# Mutating a nanobody against a Dasania marina glutaredoxin domain

The target is a glutaredoxin domain-containing protein from Dasania marina, possibly just one domain of it.

Target sequence: MTRPFKNLTPGNKMTEISIYGRADCPFCVKAVTLSKAKGYDYTFFNIIENNLTMDDLKKIIGRDVSTVPQIYKDKDYIGGYSEFEKTEIDSNS

Starting binder, a nanobody (VHH): DVQLQASGGGSVQAGGSLRLSCVASQNLFIGARMGWYRQVPGSQRERVALIAYRLISYAGSVEGRFTISRDNAKNSIYLQMNNLKPEDSAVYYCRAIGYGDYWGQGTQVTVSS

Here is the predicted structure of the unmutated complex.
Amino acid sequence: MTRPFKNLTPGNKMTEISIYGRADCPFCVKAVTLSKAKGYDYTFFNIIENNLTMDDLKKIIGRDVSTVPQIYKDKDYIGGYSEFEKTEIDSNS
Amino acid sequence: DVQLQASGGGSVQAGGSLRLSCVASQNLFIGARMGWYRQVPGSQRERVALIAYRLISYAGSVEGRFTISRDNAKNSIYLQMNNLKPEDSAVYYCRAIGYGDYWGQGTQVTVSS
Repeated sequence: MTRPFKNLTPGNKMTEISIYGRADCPFCVKAVTLSKAKGYDYTFFNIIENNLTMDDLKKIIGRDVSTVPQIYKDKDYIGGYSEFEKTEIDSNS
Repeated sequence: DVQLQASGGGSVQAGGSLRLSCVASQNLFIGARMGWYRQVPGSQRERVALIAYRLISYAGSVEGRFTISRDNAKNSIYLQMNNLKPEDSAVYYCRAIGYGDYWGQGTQVTVSS
């Protein structure tokens, strides 16, 4: 493989977002839509399709949460949609 | 800190199968996101499969052919790769994201046509 390596890669400005939620949840849809609009690399974990309860979600998050969506930026817990939309994740590209 | 050790790579003919393994040096938080990424030289590393508890997500290009699984008693995840194609050739890395963000060393997968 002879392709030259560049110092600037999309990874420098990419954020890996993890969203736990339901497809029919408006704020979960908003979180996905916001991720797409911002160009974030995201994964949506659909808790309904896996028959998870809110108690299961608490185990996954490791916190006493009662709502969806639950959102991470890489290892860092953000919270729900209100916290996510206020977070400047990719503001200085 | 957590160390991840990936293994199971190798060379195989198109249509063949391989099984990758990744073992963590200690117990990980049950909600930790673990998974497989792959990279072709000169390209960006891409997500292949993630598992968090019982939740699984696959890249579209591997869905139906690859299966990720987890054995919590062995601190391990696996990637069963079936019906391999030349475009699956890459270095495969395992990753664990929990209270920290850890990467394993790569294991080479080479698929000949």

The target's site combines strand residues (Ser18, Tyr20, Thr43, Phe45, Tyr72), helix residues (Asp56, Lys59, Ile60) and loops bearing Met14, Glu16, Asp41, Ile47, Asn50, Leu52, Asp74 and Lys75. Numbering runs sequentially along each chain and follows no antibody scheme.

Every structure and binding effect described here is computed, not measured. Each round makes one mutation in the best binder so far, called the reference, which changes only when a variant improves on it.

## Round 1: tyrosine 53 to alanine

Does the tyrosine 53 to alanine variant hold on to the target more tightly?

Result: Seemingly not; its predicted grip loosens greatly. In CDR2, Tyr53 rests against the target's Leu52, Asp56 and Ile60 and hydrogen-bonds to Asp56. The variant has no reliable placement, probably because a methyl group cannot cover that patch.

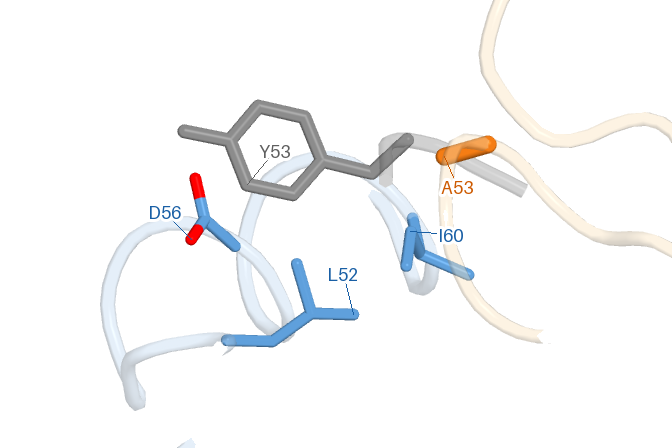
Tyrosine 53 to alanine, with the old side chain gray, the new one orange and target Leu52, Asp56 and Ile60 blue. The close-ups each come from a single predicted structure, whose polar contacts are dashed; the text goes by what most predictions agree on, which may be fewer bonds.

## Round 2: alanine 52 to glycine

Does alanine 52 to glycine leave the binder's affinity intact?

Result: No, predicted affinity drops sharply. Ala52 in CDR2 only grazes the target's Tyr20 and Phe45, yet glycine leaves the binding arrangement uncertain. The methyl may fill a small space, or glycine may make the loop too flexible.

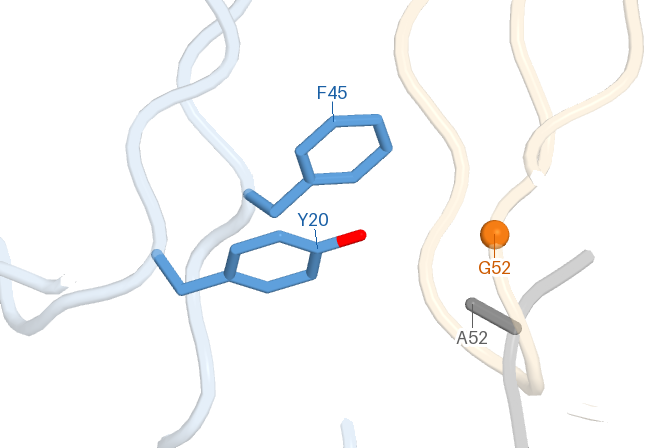
Alanine 52 to glycine, beside target Tyr20 and Phe45.

## Round 3: glycine 100 to histidine

Does the glycine 100 to histidine variant lose affinity for the target?

Result: No, computed affinity is roughly preserved. Either residue in this CDR3 position merely brushes the target's Lys75, suggesting room to spare. Elsewhere, binder Leu55 gains target Ile60, binder Tyr53 leaves target Leu52, and binder Arg54 loses its hydrogen bond to target Asn50. The reference keeps glycine.

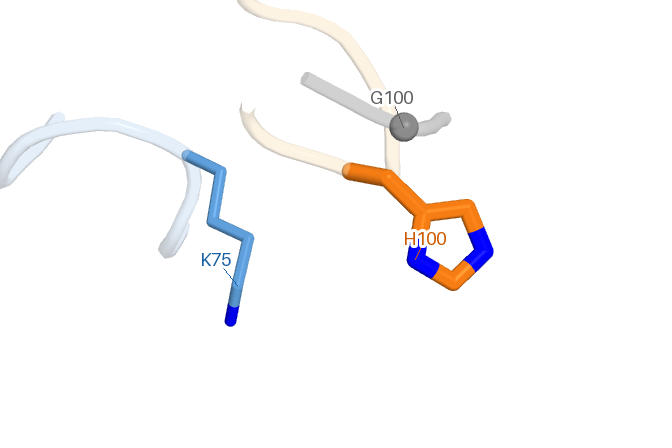
Glycine 100 to histidine, near target Lys75.

## Round 4: glycine 98 to asparagine

Is glycine 98 to asparagine harmful or helpful to the complex?

Result: Neither; it is predicted to be roughly neutral. Like glycine, asparagine in this CDR3 position hardly reaches the target's Lys75, so its amide finds no partner across the interface. Binder Arg33 also stops leaning on target Phase-independent contacts aside, the reference stays.

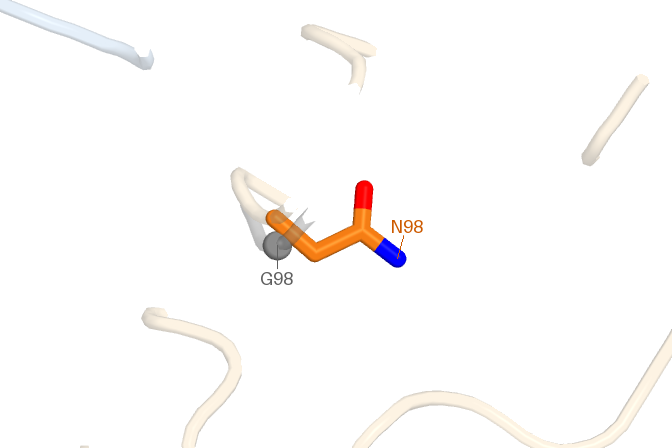
Glycine 98 to asparagine, with no target residue close enough to draw.

## Round 5: arginine 54 to asparagine

Does arginine 54 to asparagine reduce the binder's affinity?

Result: No, it raises the predicted affinity, and the variant becomes the reference. Arg54 in CDR2 hydrogen-bonds to the backbone of target Asn50 and lies against target Leu52. Asn54 instead sits against Asn50 and bonds to it through its own backbone. A short, neutral side chain may suit this polar loop better.

Other contacts shift too, so the gain may not be purely local. Binder Ala52 settles onto target Phe45. Target Glu16 gains contact with binder Leu50 and Ile97, while losing its packing with binder Tyr37 and its salt bridge with binder Arg95.

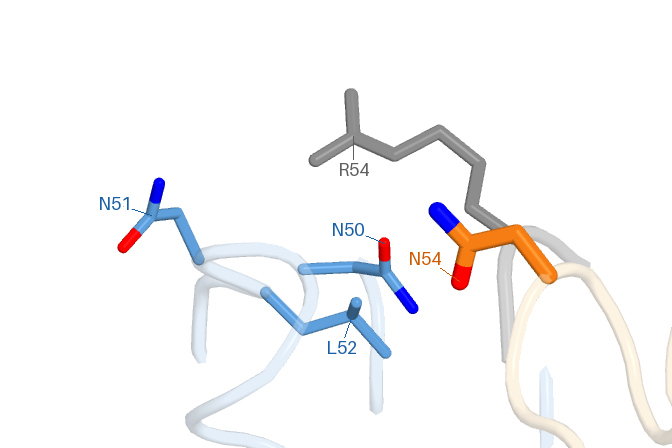
Arginine 54 to asparagine, beside target Asn50, Asn51 and Leu52.

## Round 6: serine 57 to glutamate

Would serine 57 to glutamate disrupt binding?

Result: Yes, predicted binding is severely disrupted. Ser57 in CDR2 skims the target's Thr43, Phe44 and Phe45, and the variant finds no dependable fit. A larger, charged group may be hard to accommodate beside these uncharged residues.

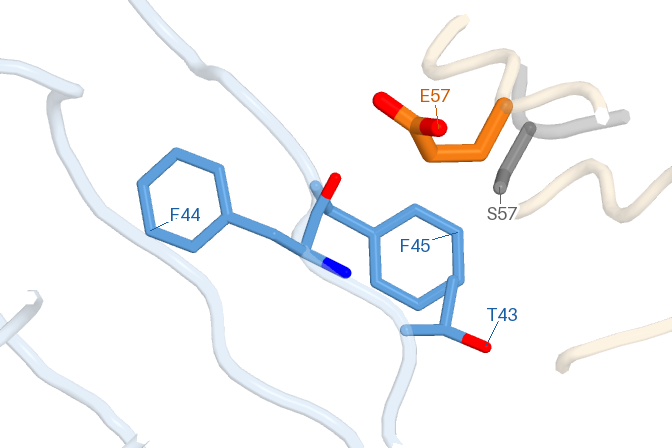
Serine 57 to glutamate, beside target Thr43, Phe44 and Phe45.

## Round 7: arginine 95 to histidine

Does the arginine 95 to histidine variant hold on more tightly?

Result: Seemingly not; its modelled grip is far looser. In the current reference, Arg95 of CDR3 hydrogen-bonds to the backbone of target Met14 and forms a salt bridge with target Asp74. Histidine, shorter and mostly uncharged, probably cannot do both, and no convincing complex emerges.

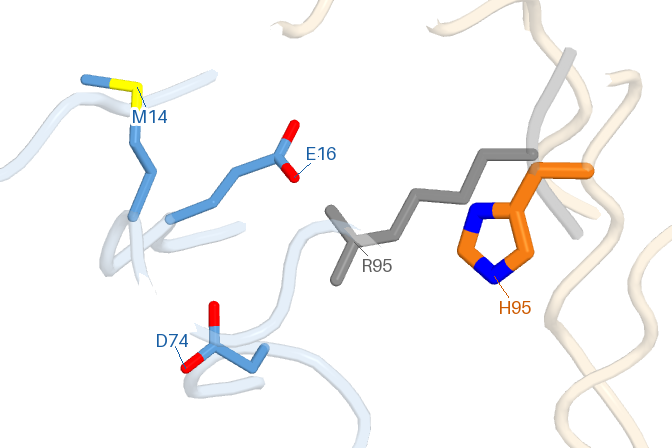
Arginine 95 to histidine, with target Met14, Glu16 and Asp74.

## Round 8: aspartate 101 to glycine

Does aspartate 101 to glycine leave affinity intact?

Result: No, predicted affinity falls steeply. Asp101 in CDR3 lies near the target's Asp74, so removing a like charge might seem useful, but the variant cannot be placed with confidence. The contacts do not explain this; the aspartate may support the loop's shape.

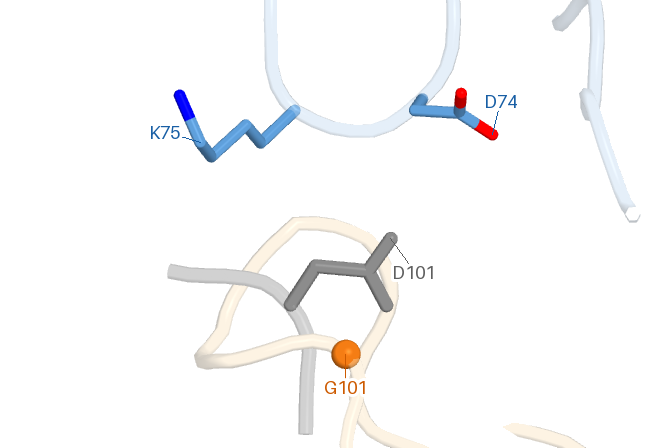
Aspartate 101 to glycine, laid onto the reference pose near target Asp74 and Lys75.

## Round 9: arginine 33 to glutamate

Does the arginine 33 to glutamate variant lose affinity?

Result: Yes, much of the predicted affinity is lost. Arg33 in CDR1 lies against the target's Ser18, Phe45 and Tyr72, hydrogen-bonding to Ser18 and the Asp74 backbone. Glutamate cannot donate those bonds and brings negative charge toward an acidic region, which may be why no stable fit is found.

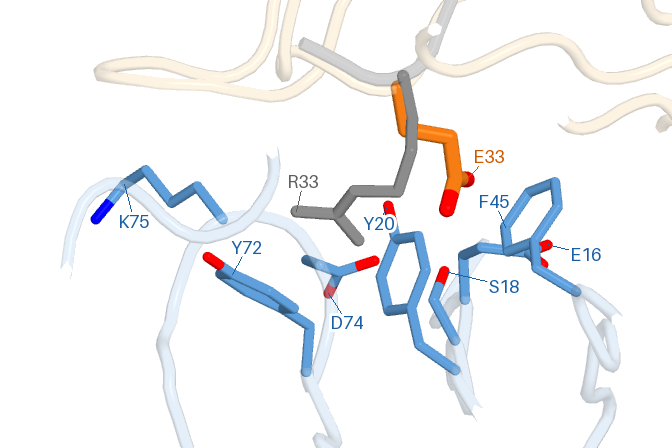
Arginine 33 to glutamate, laid onto the reference pose with target Ser18, Phe45, Tyr72 and Asp74.

## Round 10: leucine 55 to lysine

Is leucine 55 to lysine harmful or helpful to the complex?

Result: Very harmful, by prediction. Leu55 in CDR2 nestles among the target's Tyr20, Phe45, Ile47 and Leu52. With lysine the docking becomes doubtful, plausibly because burying a charge in this hydrophobic pocket is costly.

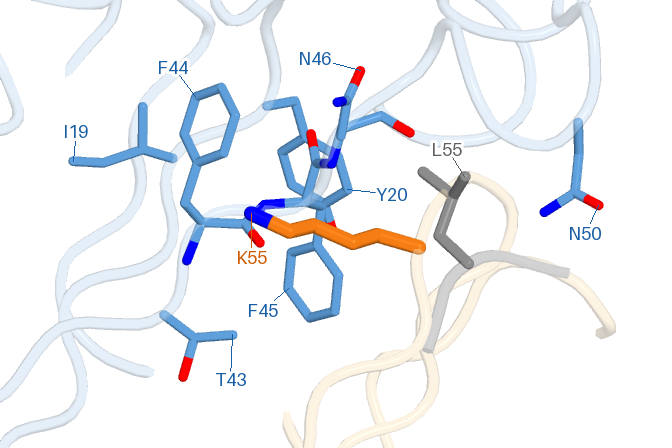
Leucine 55 to lysine, laid onto the reference pose near target Tyr20, Phe45 and Asn50.

## Round 11: alanine 52 to arginine

Does alanine 52 to arginine reduce the binder's affinity?

Result: Yes, it greatly reduces the computed affinity. Ala52 now sits against the target's Tyr20 and Phe45, and arginine yields no trustworthy arrangement. Together with the glycine outcome, this suggests a space that needs a side chain, but a small one.

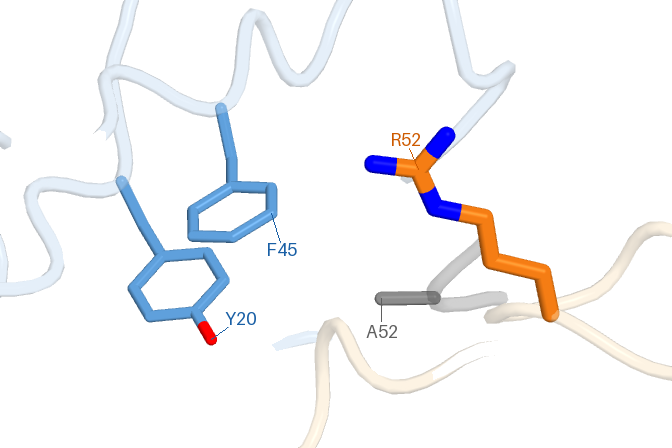
Alanine 52 to arginine, beside target Tyr20 and Phe45.

## Round 12: leucine 55 to isoleucine

Would leucine 55 to isoleucine disrupt binding?

Result: Yes, modelled binding is badly disrupted. Isoleucine matches leucine in size and hydrophobicity, yet it fails to settle reliably against the target's Tyr20, Phe45, Ile47 and Leu52. It branches next to the backbone, so shape probably matters here as well.

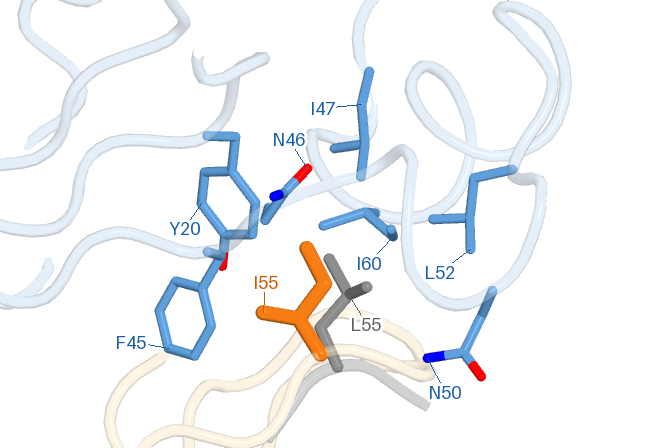
Leucine 55 to isoleucine, laid onto the reference pose among target Tyr20, Phe45, Ile47 and Leu52.

## Round 13: glycine 31 to arginine

Does the glycine 31 to arginine variant hold on more tightly?

Result: Seemingly not; its predicted grip loosens. Gly31 in CDR1 lightly touches the target's Tyr20 and Ile60, while arginine only grazes target Lys59, Ile60 and Ile61. It adds no firm contact, and its positive charge near Lys59 may count against it.

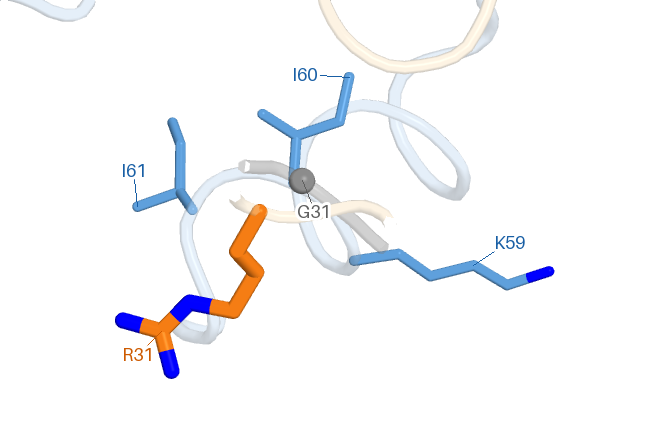
Glycine 31 to arginine, near target Lys59, Ile60 and Ile61.

## Round 14: arginine 33 to histidine

Does arginine 33 to histidine leave affinity intact?

Result: No, computed affinity drops heavily, and the binder's position becomes uncertain. Histidine can donate hydrogen bonds, but it probably lacks the reach to link the target's Ser18 and Asp74 backbone. Avoiding a negative charge is apparently not enough.

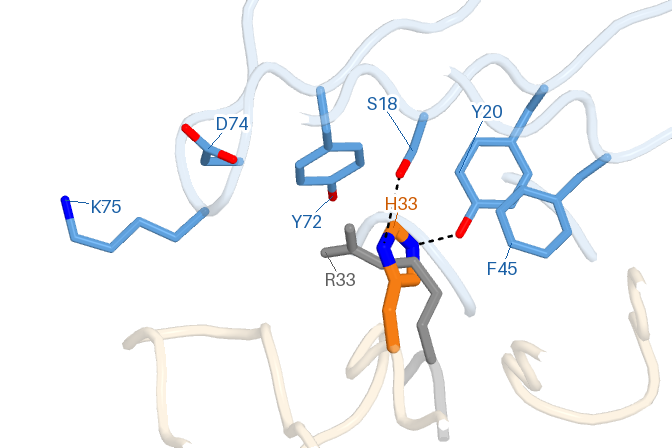
Arginine 33 to histidine, with target Ser18, Phe45, Tyr72 and Asp74.

## Round 15: tyrosine 53 to isoleucine

Does the tyrosine 53 to isoleucine variant lose affinity?

Result: Yes, the predicted loss is large. In this reference, Tyr53 covers the target's Leu52 and Ile60 without the earlier hydrogen bond to Asp56. Isoleucine, like alanine, gives no credible complex, suggesting that the broad ring matters more than hydrophobicity alone.

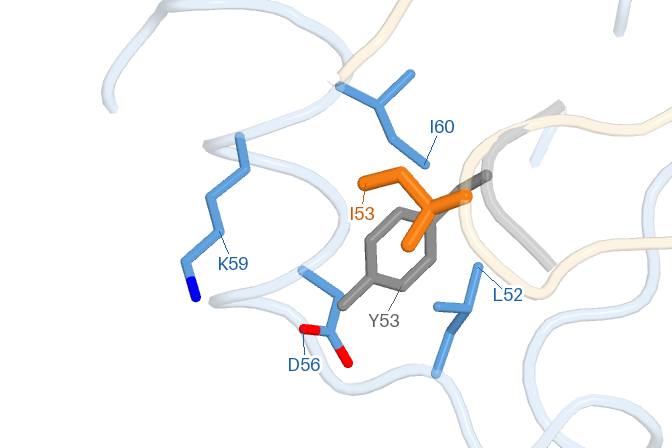
Tyrosine 53 to isoleucine, beside target Leu52, Asp56, Lys59 and Ile60.

## Round 16: serine 57 to aspartate

Is serine 57 to aspartate harmful or helpful to the complex?

Result: Strongly harmful in the model. Serine's light touch on the target's Thr43, Phe44 and Phe45 gives way to an unresolved fit. Both acids fare poorly despite their different lengths, which points to charge, although crowding remains possible.

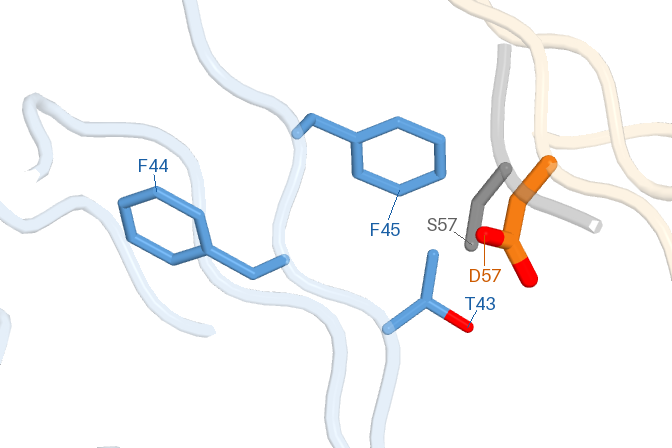
Serine 57 to aspartate, beside target Thr43, Phe44 and Phe45.

## Round 17: leucine 55 to methionine

Does leucine 55 to methionine reduce the binder's affinity?

Result: No, it raises the predicted affinity greatly, and the variant becomes the reference. Met55 keeps leucine's contacts with the target's Tyr20, Phe45, Ile47 and Leu52 and also reaches target Asn50. Binder Asn54 now hydrogen-bonds to the Asn50 backbone instead of bonding through its own. Uncharged unlike lysine and unbranched unlike isoleucine, methionine probably molds itself better to the pocket.

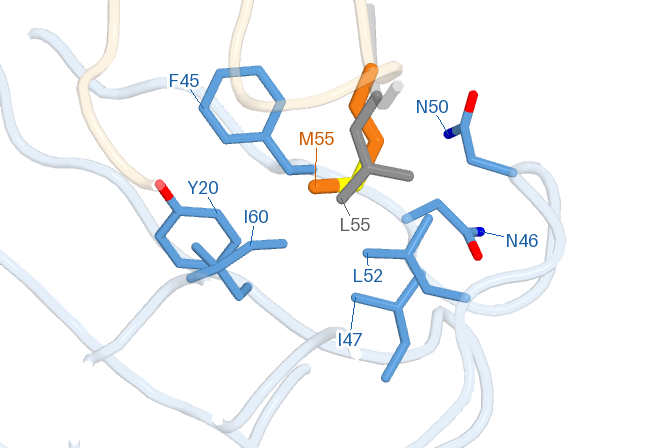
Leucine 55 to methionine, among target Tyr20, Phe45, Ile47, Asn50 and Leu52.

## Round 18: arginine 33 to tryptophan

Would arginine 33 to tryptophan disrupt binding?

Result: Yes, predicted binding suffers severely, and no well-defined complex remains. A large ring might seem suited to the target's Phe45 and Tyr72, but it probably cannot reproduce arginine's hydrogen bonds to target Ser18 and Asp74. Like glutamate and histidine, it lacks the long, positively charged donor.

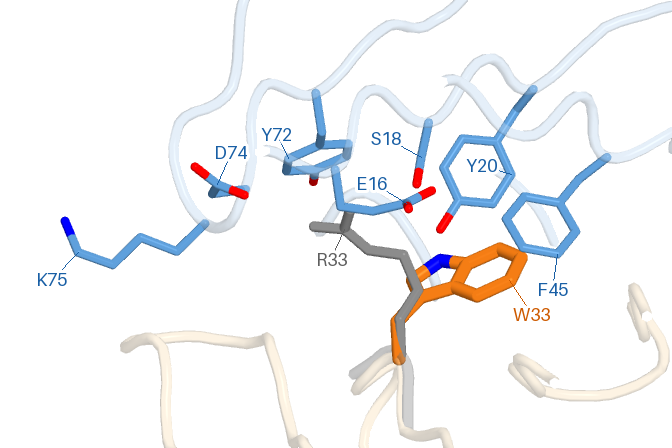
Arginine 33 to tryptophan, laid onto the reference pose with target Ser18, Phe45, Tyr72 and Asp74.

## The final design

The best design carries arginine 54 to asparagine and leucine 55 to methionine. It is predicted to bind far better than the starting nanobody, and its interface is modelled with confidence.

Final sequence: DVQLQASGGGSVQAGGSLRLSCVASQNLFIGARMGWYRQVPGSQRERVALIAYNMISYAGSVEGRFTISRDNAKNSIYLQMNNLKPEDSAVYYCRAIGYGDYWGQGTQVTVSS

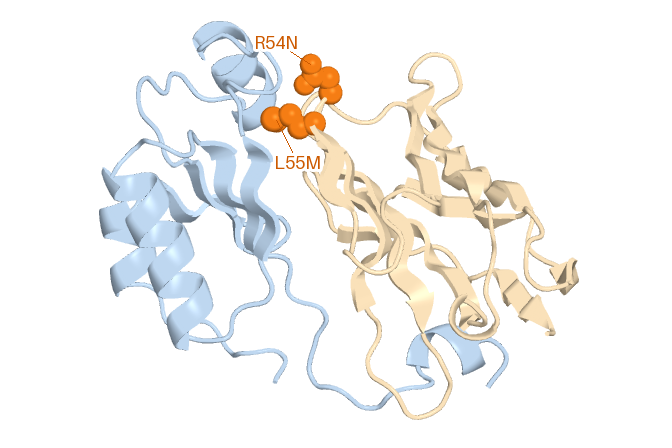
The whole final complex, with the target pale blue, the binder pale orange and the mutated side chains as orange spheres.

## What this target wants from a binder

The predictions favor a closely fitted CDR2 over the target's hydrophobic patch. That means a small alanine at binder position 52, an aromatic tyrosine at 53, a short polar asparagine at 54, a flexible nonpolar methionine at 55 and a small neutral serine at 57.

They also favor arginines at binder positions 33 and 95, which reach target Ser18, Met14 and Asp74. Binder Arg47, in the framework, forms salt bridges with target Glu16 and Asp41, though no mutation tests it. Binder Asp101 is best kept despite the like charge nearby, while positions 98 and 100 each accept the one replacement tried without benefit.

The predictions argue against acids at binder position 57, lysine or isoleucine at 55, glycine or arginine at 52, smaller aliphatic residues at 53, arginine at 31, and replacing Arg33 or Arg95.